# Designing a minibinder for an acyl-CoA thioesterase

The target is an acyl-CoA thioesterase from Pseudomonadota, an enzyme of a family that hydrolyses acyl-CoA thioesters. Its site comprises a helix, a neighbouring strand edge and nearby loops.

Target sequence: MKFTREITVRFEHCDAAGLMFYPRFFGLVNEMVEDWFAALGFSFRQMHLEAKKGVPTVKFDAQFGRPARMGDKLTQTLHMQEIGGASCTLKHEASVDGAPVAQFEQVIVYVDLAGMGPEPWPEPLRKAMAAYQERA

Starting binder, 82 residues: GPVNPLRVAERELEEILAEHPPFQLPDIKEILVSVEAINVEALWPPPSDDDDDRVLLKIIVTIPLLDGSGELRVVREVRRGR

This is the structural model for those sequences.
Amino acid sequence: MKFTREITVRFEHCDAAGLMFYPRFFGLVNEMVEDWFAALGFSFRQMHLEAKKGVPTVKFDAQFGRPARMGDKLTQTLHMQEIGGASCTLKHEASVDGAPVAQFEQVIVYVDLAGMGPEPWPEPLRKAMAAYQERA
Amino acid sequence: GPVNPLRVAERELEEILAEHPPFQLPDIKEILVSVEAINVEALWPPPSDDDDDRVLLKIIVTIPLLDGSGELRVVREVRRGR
């Protein structure tokens, strides 16, 4: 399944012409990943402050097409394309009224913030993430 | 704390687009951005503060030229502390 949210494109997202400025999508991607992990039951607060774990991005490819405009309802979707022992590849899509606006491919790694290295996904987390894996 | 590559990429892309504004024509060809962590171990907690000038991120932005003659490709290498 895909993790989905909808946001309204705000004044703060836009350039002087009222078009969503491409760099602002990176903030939306950060929010999307944080919200996804919270929905999995592994909020960033729990991971960073309690467990001292993180999921930094190590590779990110973005493709921007037609612009979104101030006031548009932007639909963001996220799904998992594949998962390794400590890594995960995510596919993001953003659209307005079903028309594509942007898409992203993101690789994140599960790390110990105290020990400075990748660690295997905890089994409960890996299982929860698997619900969002791409099918067919 | 750890470096957030997407926050860094946001700032670099903003600077690149200010220098090379894309045209706002209908059906504008896609702008491509690639971000790769080069020294992955340097992304979370900072190394000791001995003049670390290693490249952390490589950022490549590809912007199609309006006249159809090709594309502009901009490369940024982002370093810690420099």
């Amino acid at each position: 399944m895909k993790f989905t949210r909808e946001i309204t494109v705000r004044f703060e997202h836009c350039d002087a012409a009222g078009l969503m400025f491409y760099p602002r999508f990176f903030g939306l991607v950060n929010e999307m990943v944080e919200d996804w992990f919270a929905a999995l039951g592994f909020s960033f607060r729990q991971m960073h402050l309690e467990a001292k774990k993180g999921v930094p991005t190590v590779k990110f490819d973005a493709q921007f097409g037609r612009p979104a405009r101030m006031g548009d309802k932007l639909t963001q979707t996220l799904h998992m394309q594949e998962i390794g022992g400590a890594s995960c590849t995510l596919k993001h899509e953003a659209s307005v009224d079903g028309a594509p606006v942007a898409q992203f491919e993101q690789v994140i790694v599960y790390v110990d913030l105290a020990g400075m290295g990748p660690e295997p996904w905890p089994e409960p987390l890996r299982k929860a993430m698997a619900a969002y894996q791409e099918r067919a | 704390g750890p470096v957030n590559p997407l926050r860094v990429a946001e700032r670099e892309l903003e600077e690149i687009l200010a220098e090379h504004p894309p045209f706002q024509l209908p059906d504008i060809k896609e702008i491509l951005v690639s971000v790769e962590a080069i020294n992955v171990e340097a992304l979370w907690p900072p190394p000791s503060d001995d003049d670390d000038d290693r490249v952390l991120l490589k950022i490549i932005v590809t912007i199609p030229l309006l006249d159809g003659s090709g594309e502009l490709r901009v490369v940024r290498e982002v370093r810690r502390g420099r």

The binder's first helix lies against target Phe21 to Asn30, its first strand pairs with target Val58 to Phe64, and its second helix reaches target Pro56 and Val111. All structures and outcomes here are computed, and none is measured in a laboratory. Each mutant is compared with the parent sequence, the best design so far. Changes always refer to binder residues.

## Glu10Leu/Glu41Asp/Pro45Asp

How does this mutant affect affinity? Predicted affinity decreases. In the first helix, Leu10 still touches target Pro23 but loses glutamate's packing on Phe26 and salt bridge to Arg24. Binder positions 41 and 45 lose their faint contact with target Met116. Any of these losses could contribute.

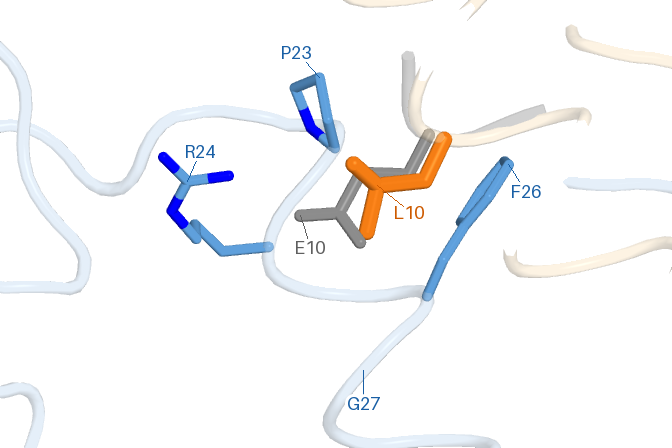
Glu10Leu beside target Pro23, Arg24 and Phe26, with the old side chain gray, the new one orange and target residues blue. Here and below, any dashes link polar atoms that lie close in one sampled model; the discussion ignores those that don't recur across predictions.

## Ala9Leu/Leu13Gly

Could this pair weaken the interaction? Yes, the predicted loss is large, and no reliable complex emerges. Binder Ala9 and Leu13 both rest on target Phe26, with Leu13 also covering Tyr22 and Pro23. Glycine removes that cover and favors helices poorly, while Leu9 may crowd the ring.

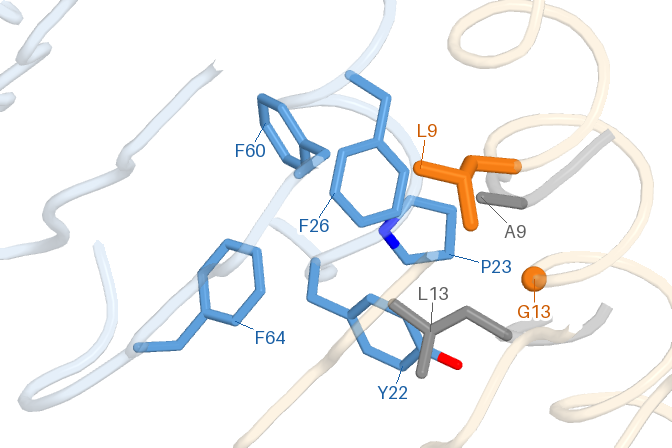
Ala9Leu/Leu13Gly near target Tyr22, Pro23 and Phe26.

## Ala9Pro/Leu13Tyr/Ala37Ser

What would happen if these changes were introduced? Binding is expected to weaken sharply, with the binder's placement uncertain. Proline may disrupt the helix above target Phe26, and tyrosine may overfill Leu13's space. Ser37 also adds polarity where alanine meets target Val58.

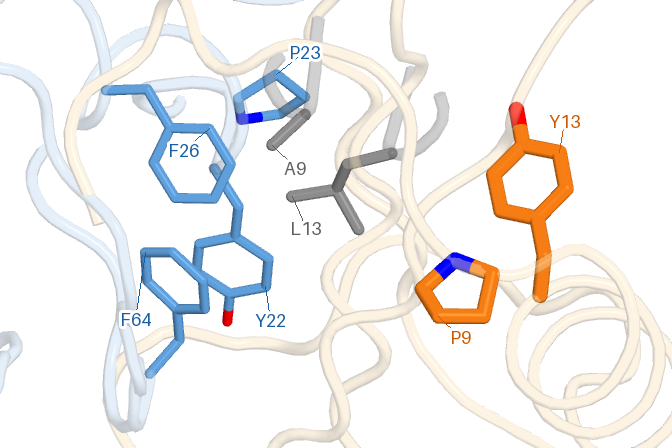
Ala9Pro/Leu13Tyr laid onto the parent's pose, near target Tyr22, Pro23 and Phe26.

## Glu10Asp/Gln24Glu/Ser34Met

Would this mutant bind better or worse? Far worse, the prediction suggests, with no dependable pose. Methionine cannot reproduce binder Ser34's hydrogen bond to target Asp61, and aspartate is shorter and less suited to a helix than Glu10. Binder Gln24, in a loop, has no lasting contact to lose.

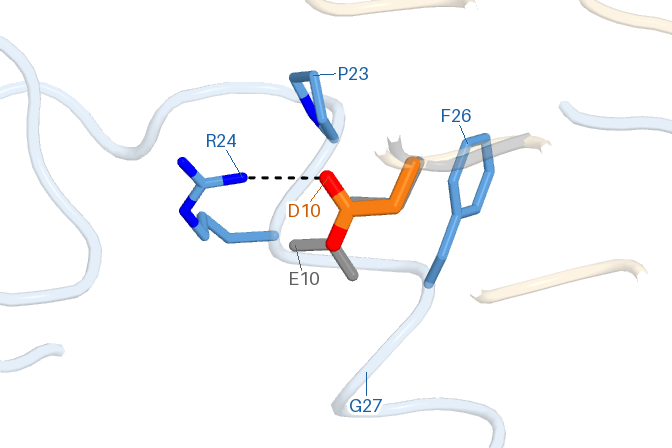
Glu10Asp near target Pro23, Arg24 and Phe26.

## Leu6Thr/Glu10Asn/Leu13Ile

Is this mutant predicted to improve on the parent sequence? No, it is a long step backward, without a credible docking arrangement. Binder Leu6 normally nestles against target Val29, Asn30, Thr57 and Phe60, which the smaller threonine may not reach. All three replacements also favor helices less than the originals.

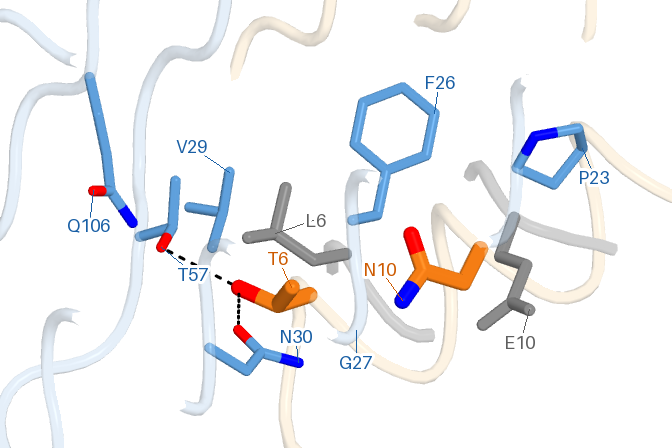
Leu6Thr/Glu10Asn near target Phe26, Val29, Asn30 and Thr57.

## Glu10Leu/Lys29Leu/Glu30Asp

Does this mutant hold the target more tightly? Seemingly not; its modelled grip loosens greatly and its position becomes unclear. Leu10 allowed a defined complex earlier, so the loop changes probably contribute. Binder Lys29 only grazes target Phe64, but shortening Glu30 could disturb its hydrogen bond with target Gln63.

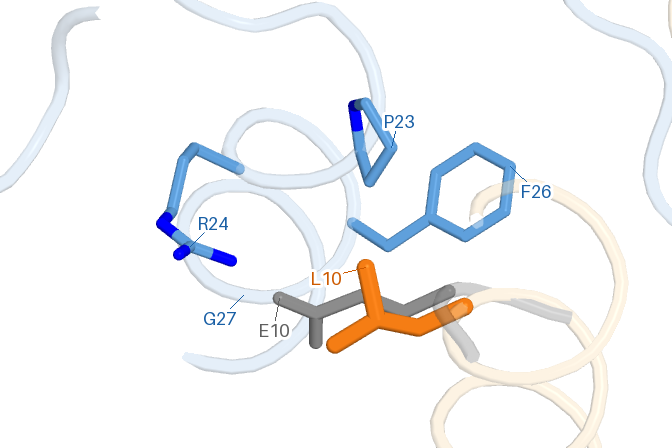
Glu10Leu near target Pro23, Arg24 and Phe26.

## Arg7Gln/Glu30Thr/Ile31Phe

What effect do these changes have on affinity? None is discernible in the prediction. Phe31 preserves isoleucine's packing on target Tyr22 and Phe64 and its backbone bond to Phe64. Thr30 touches target Gln63 without hydrogen bonding, suggesting that bond is dispensable. Binder position 7 still just brushes target Asn30.

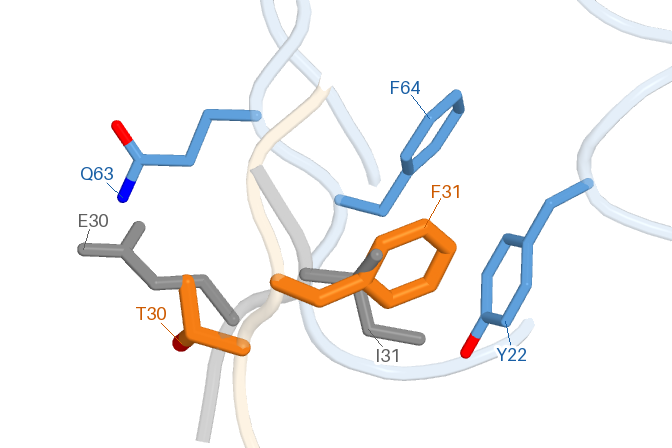
Glu30Thr/Ile31Phe beside target Tyr22, Gln63 and Phe64.

## Pro45Arg/Leu66Pro

Could these changes weaken the interaction? Unlikely; they are predicted to strengthen it, and this mutant becomes the parent sequence. Neither new loop residue touches the target steadily. Binder Leu6 gains target Phe26, and binder Trp44 gains target Gly117 and Pro118. The benefit may be indirect, although Trp44 made the same gains in the weaker first mutant.

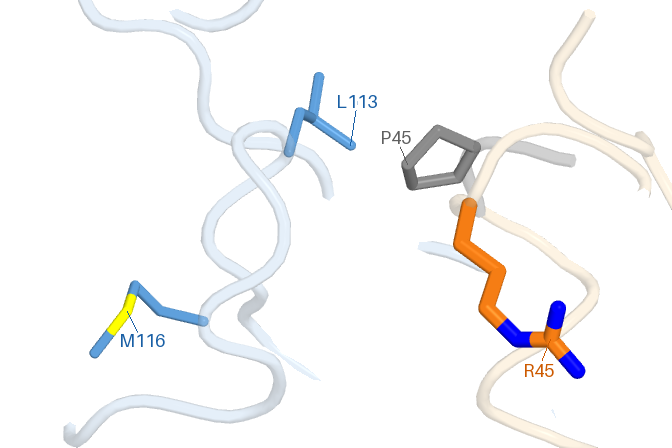
Pro45Arg near target Leu113 and Met116.

## Glu10Phe/Glu14Lys/Ser34Ile

Suppose these changes were made: how would binding respond? It is predicted to weaken greatly. Both salt bridges to target Arg24 disappear, and Lys14 brings a like charge nearby while losing target Pro23. Phe10 packs on target Pro23 and Arg24 but leaves Phe26. Ile34 cannot hydrogen bond to target Asp61, so helix and strand both give up polar contacts.

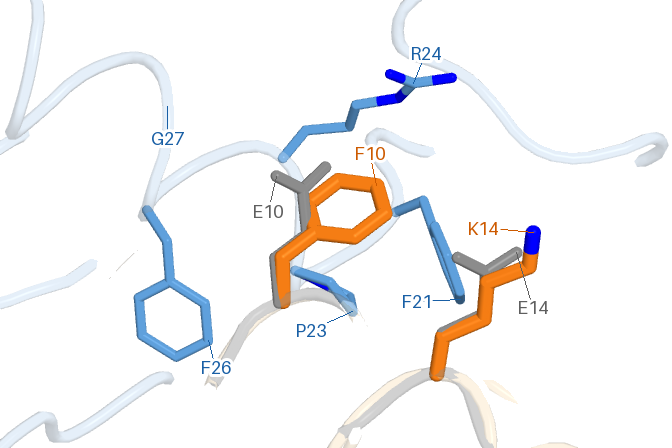
Glu10Phe/Glu14Lys beside target Phe21, Pro23 and Arg24.

## Leu17Phe/Asp27Gln

Would the binder fare better or worse with this pair? Neither; predicted binding is similar, so the parent stays. Phe17 adds target Tyr22 to leucine's contacts with Phe21 and Pro23. However, binder Leu13 loses Tyr22 and binder Glu10 loses Phe26, so the larger ring may merely redistribute packing. Binder position 27 remains uninvolved.

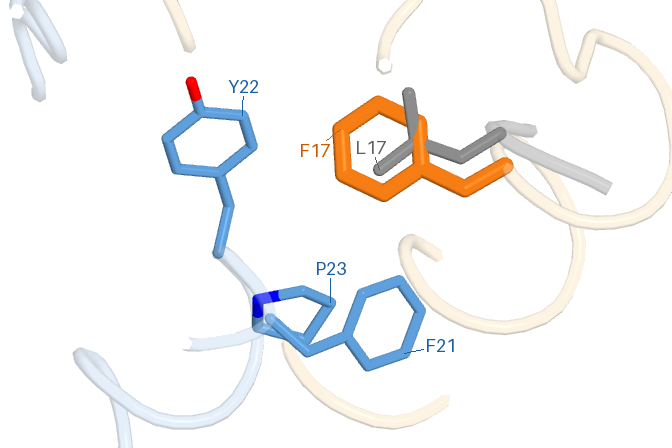
Leu17Phe beside target Phe21, Tyr22 and Pro23.

## Ala9Glu/Leu32Phe/Val33Asp

Is this mutant a predicted improvement? No, it falls far behind and has no trustworthy pose. Binder Ala9 and Val33 face target Phe26 and Phe64 respectively, and burying acids against those rings is probably costly. Aspartate also suits strands poorly. The effect of enlarging binder Leu32, beside target Gln63, cannot be separated.

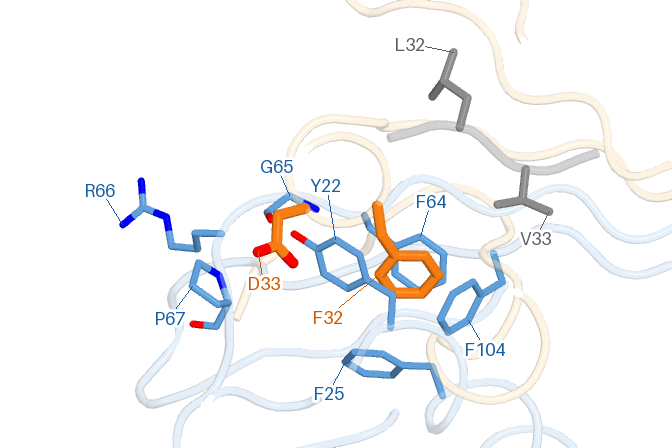
Leu32Phe/Val33Asp laid onto the parent's pose, near target Tyr22, Phe64 and Arg66.

## Glu10Gln/Leu17Ile

Does this pair tighten the binder's hold? Seemingly not; the computed grip stays similar. Gln10 loses the salt bridge to target Arg24 but retains Pro23 and Phe26, while Ile17 keeps target Phe21 and Pro23. Charge at binder position 10 appears optional, perhaps because Glu14 still pairs with the arginine.

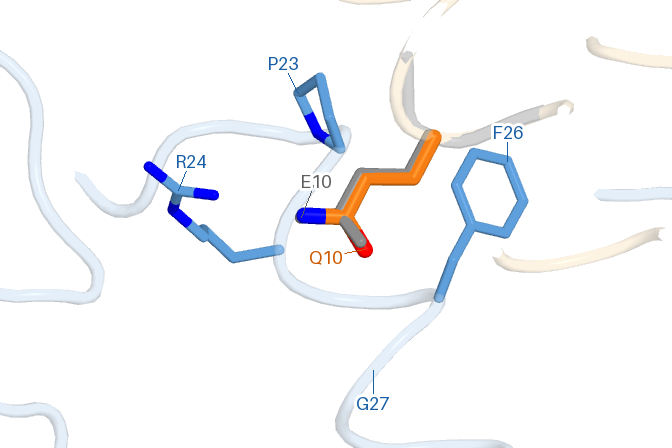
Glu10Gln beside target Pro23, Arg24 and Phe26.

## Gly1Met/Glu10Ala

How does affinity respond to these changes? It is predicted to stay about the same. Even Ala10 packs on target Pro23 and Phe26, again suggesting that the salt bridge is expendable. Met1 makes no stable contact, though binder Asn4 gains a hydrogen bond to target Asn30.

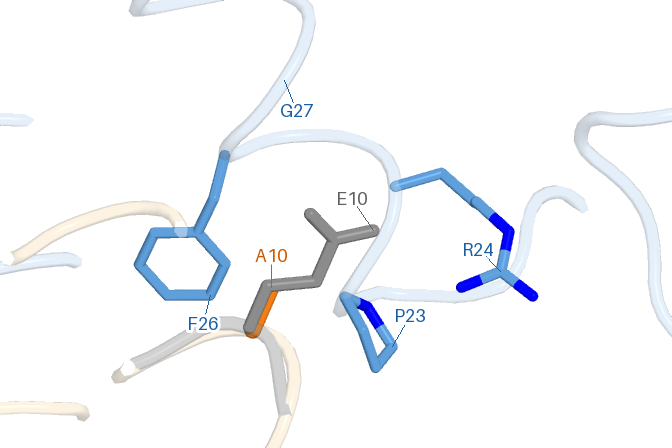
Glu10Ala beside target Pro23, Arg24 and Phe26.

## Leu6Arg/Ile31Val

Could this mutant weaken the interaction? Yes, a large loss is predicted. Arg6 hydrogen bonds to target Asn30 and Thr57 but abandons leucine's packing on Phe26, Val29 and Phe60. Val31 keeps isoleucine's contacts, making position 6 the likelier cause: polar bonds seem a poor exchange for hydrophobic burial there.

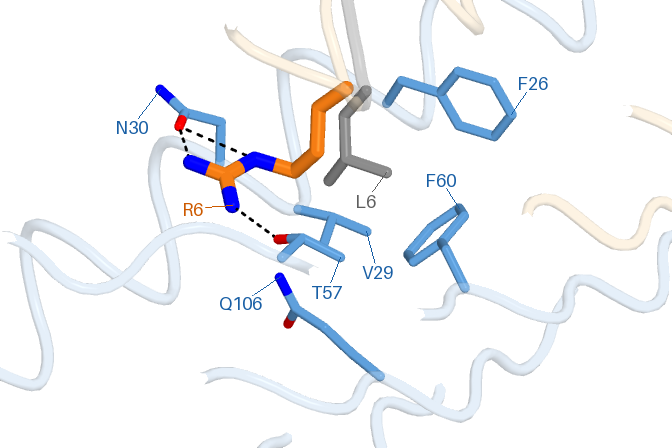
Leu6Arg beside target Phe26, Val29, Asn30, Thr57 and Phe60.

## Val33Ile/Ser34Tyr/Ala37Tyr

What would these strand changes do to binding? It is expected to weaken substantially. Backbone bonds from binder positions 31, 33 and 37 to target Phe64, Ala62 and Val58 vanish, as does Ser34's bond to target Asp61. Ile33 now meets target Phe26, Tyr34 meets Lys59, and Tyr37 bonds to Thr57's backbone. The added bulk apparently disrupts strand pairing.

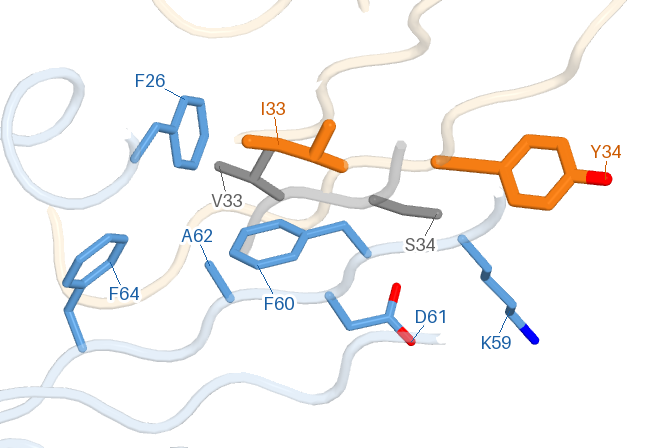
Val33Ile/Ser34Tyr near target Phe26, Lys59, Asp61 and Ala62.

## Pro2Leu/Pro22Glu/Val40Pro

Would this mutant bind better or worse? Better, according to the prediction, and it becomes the parent sequence. Binder loop positions 2 and 22 have no steady target contact before or after. Pro40, in the second helix, only skims target Val58, where valine packed. The contacts do not explain the gain.

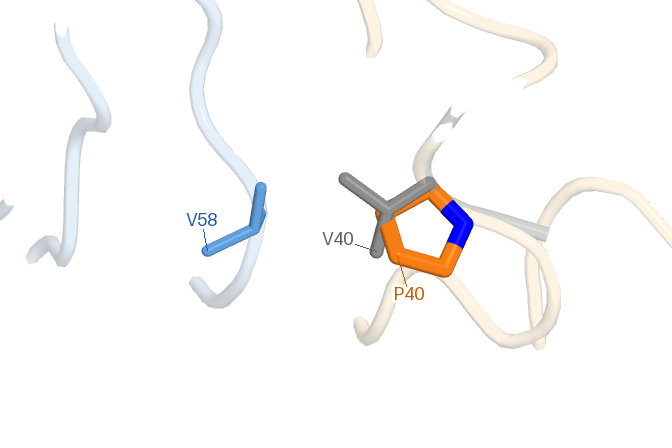
Val40Pro beside target Val58.

## What this target wants from a binder

The best design carries Pro2Leu/Pro22Glu/Val40Pro/Pro45Arg/Leu66Pro. Its modelled interface is confident, and it is predicted to bind far better than the start.

Final binder: GLVNPLRVAERELEEILAEHPEFQLPDIKEILVSVEAINPEALWRPPSDDDDDRVLLKIIVTIPLPDGSGELRVVREVRRGR

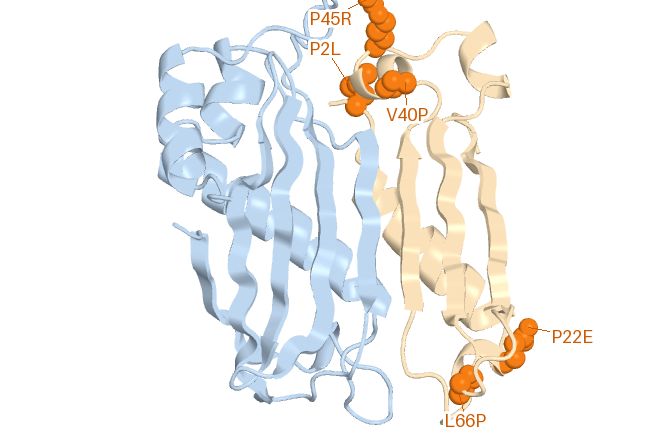
The final complex, with the target pale blue, the binder pale orange and side chains that differ from the start as orange spheres.

The predictions favor a hydrophobic helix face, with binder Leu6 against target Phe26, Val29 and Phe60, a small Ala9, and Leu13 over target Tyr22, Pro23 and Phe26. Position 17 accepts leucine, isoleucine or phenylalanine. Position 10 tolerates glutamine or alanine, while Glu14 seems worth keeping opposite target Arg24.

They also favor intact backbone pairing through binder positions 31, 33, 35 and 37. That goes with isoleucine or phenylalanine at 31, compact nonpolar residues at the others, and Ser34 facing target Asp61. Binder Trp44 supplies a large nonpolar surface for target Pro56, Val111 and Pro118.

The modelled results argue against buried charges, helix breakers in the first helix's contact face, and extra bulk at positions 34 and 37. Both gains come from changes outside the core contacts, though no individual change can be credited.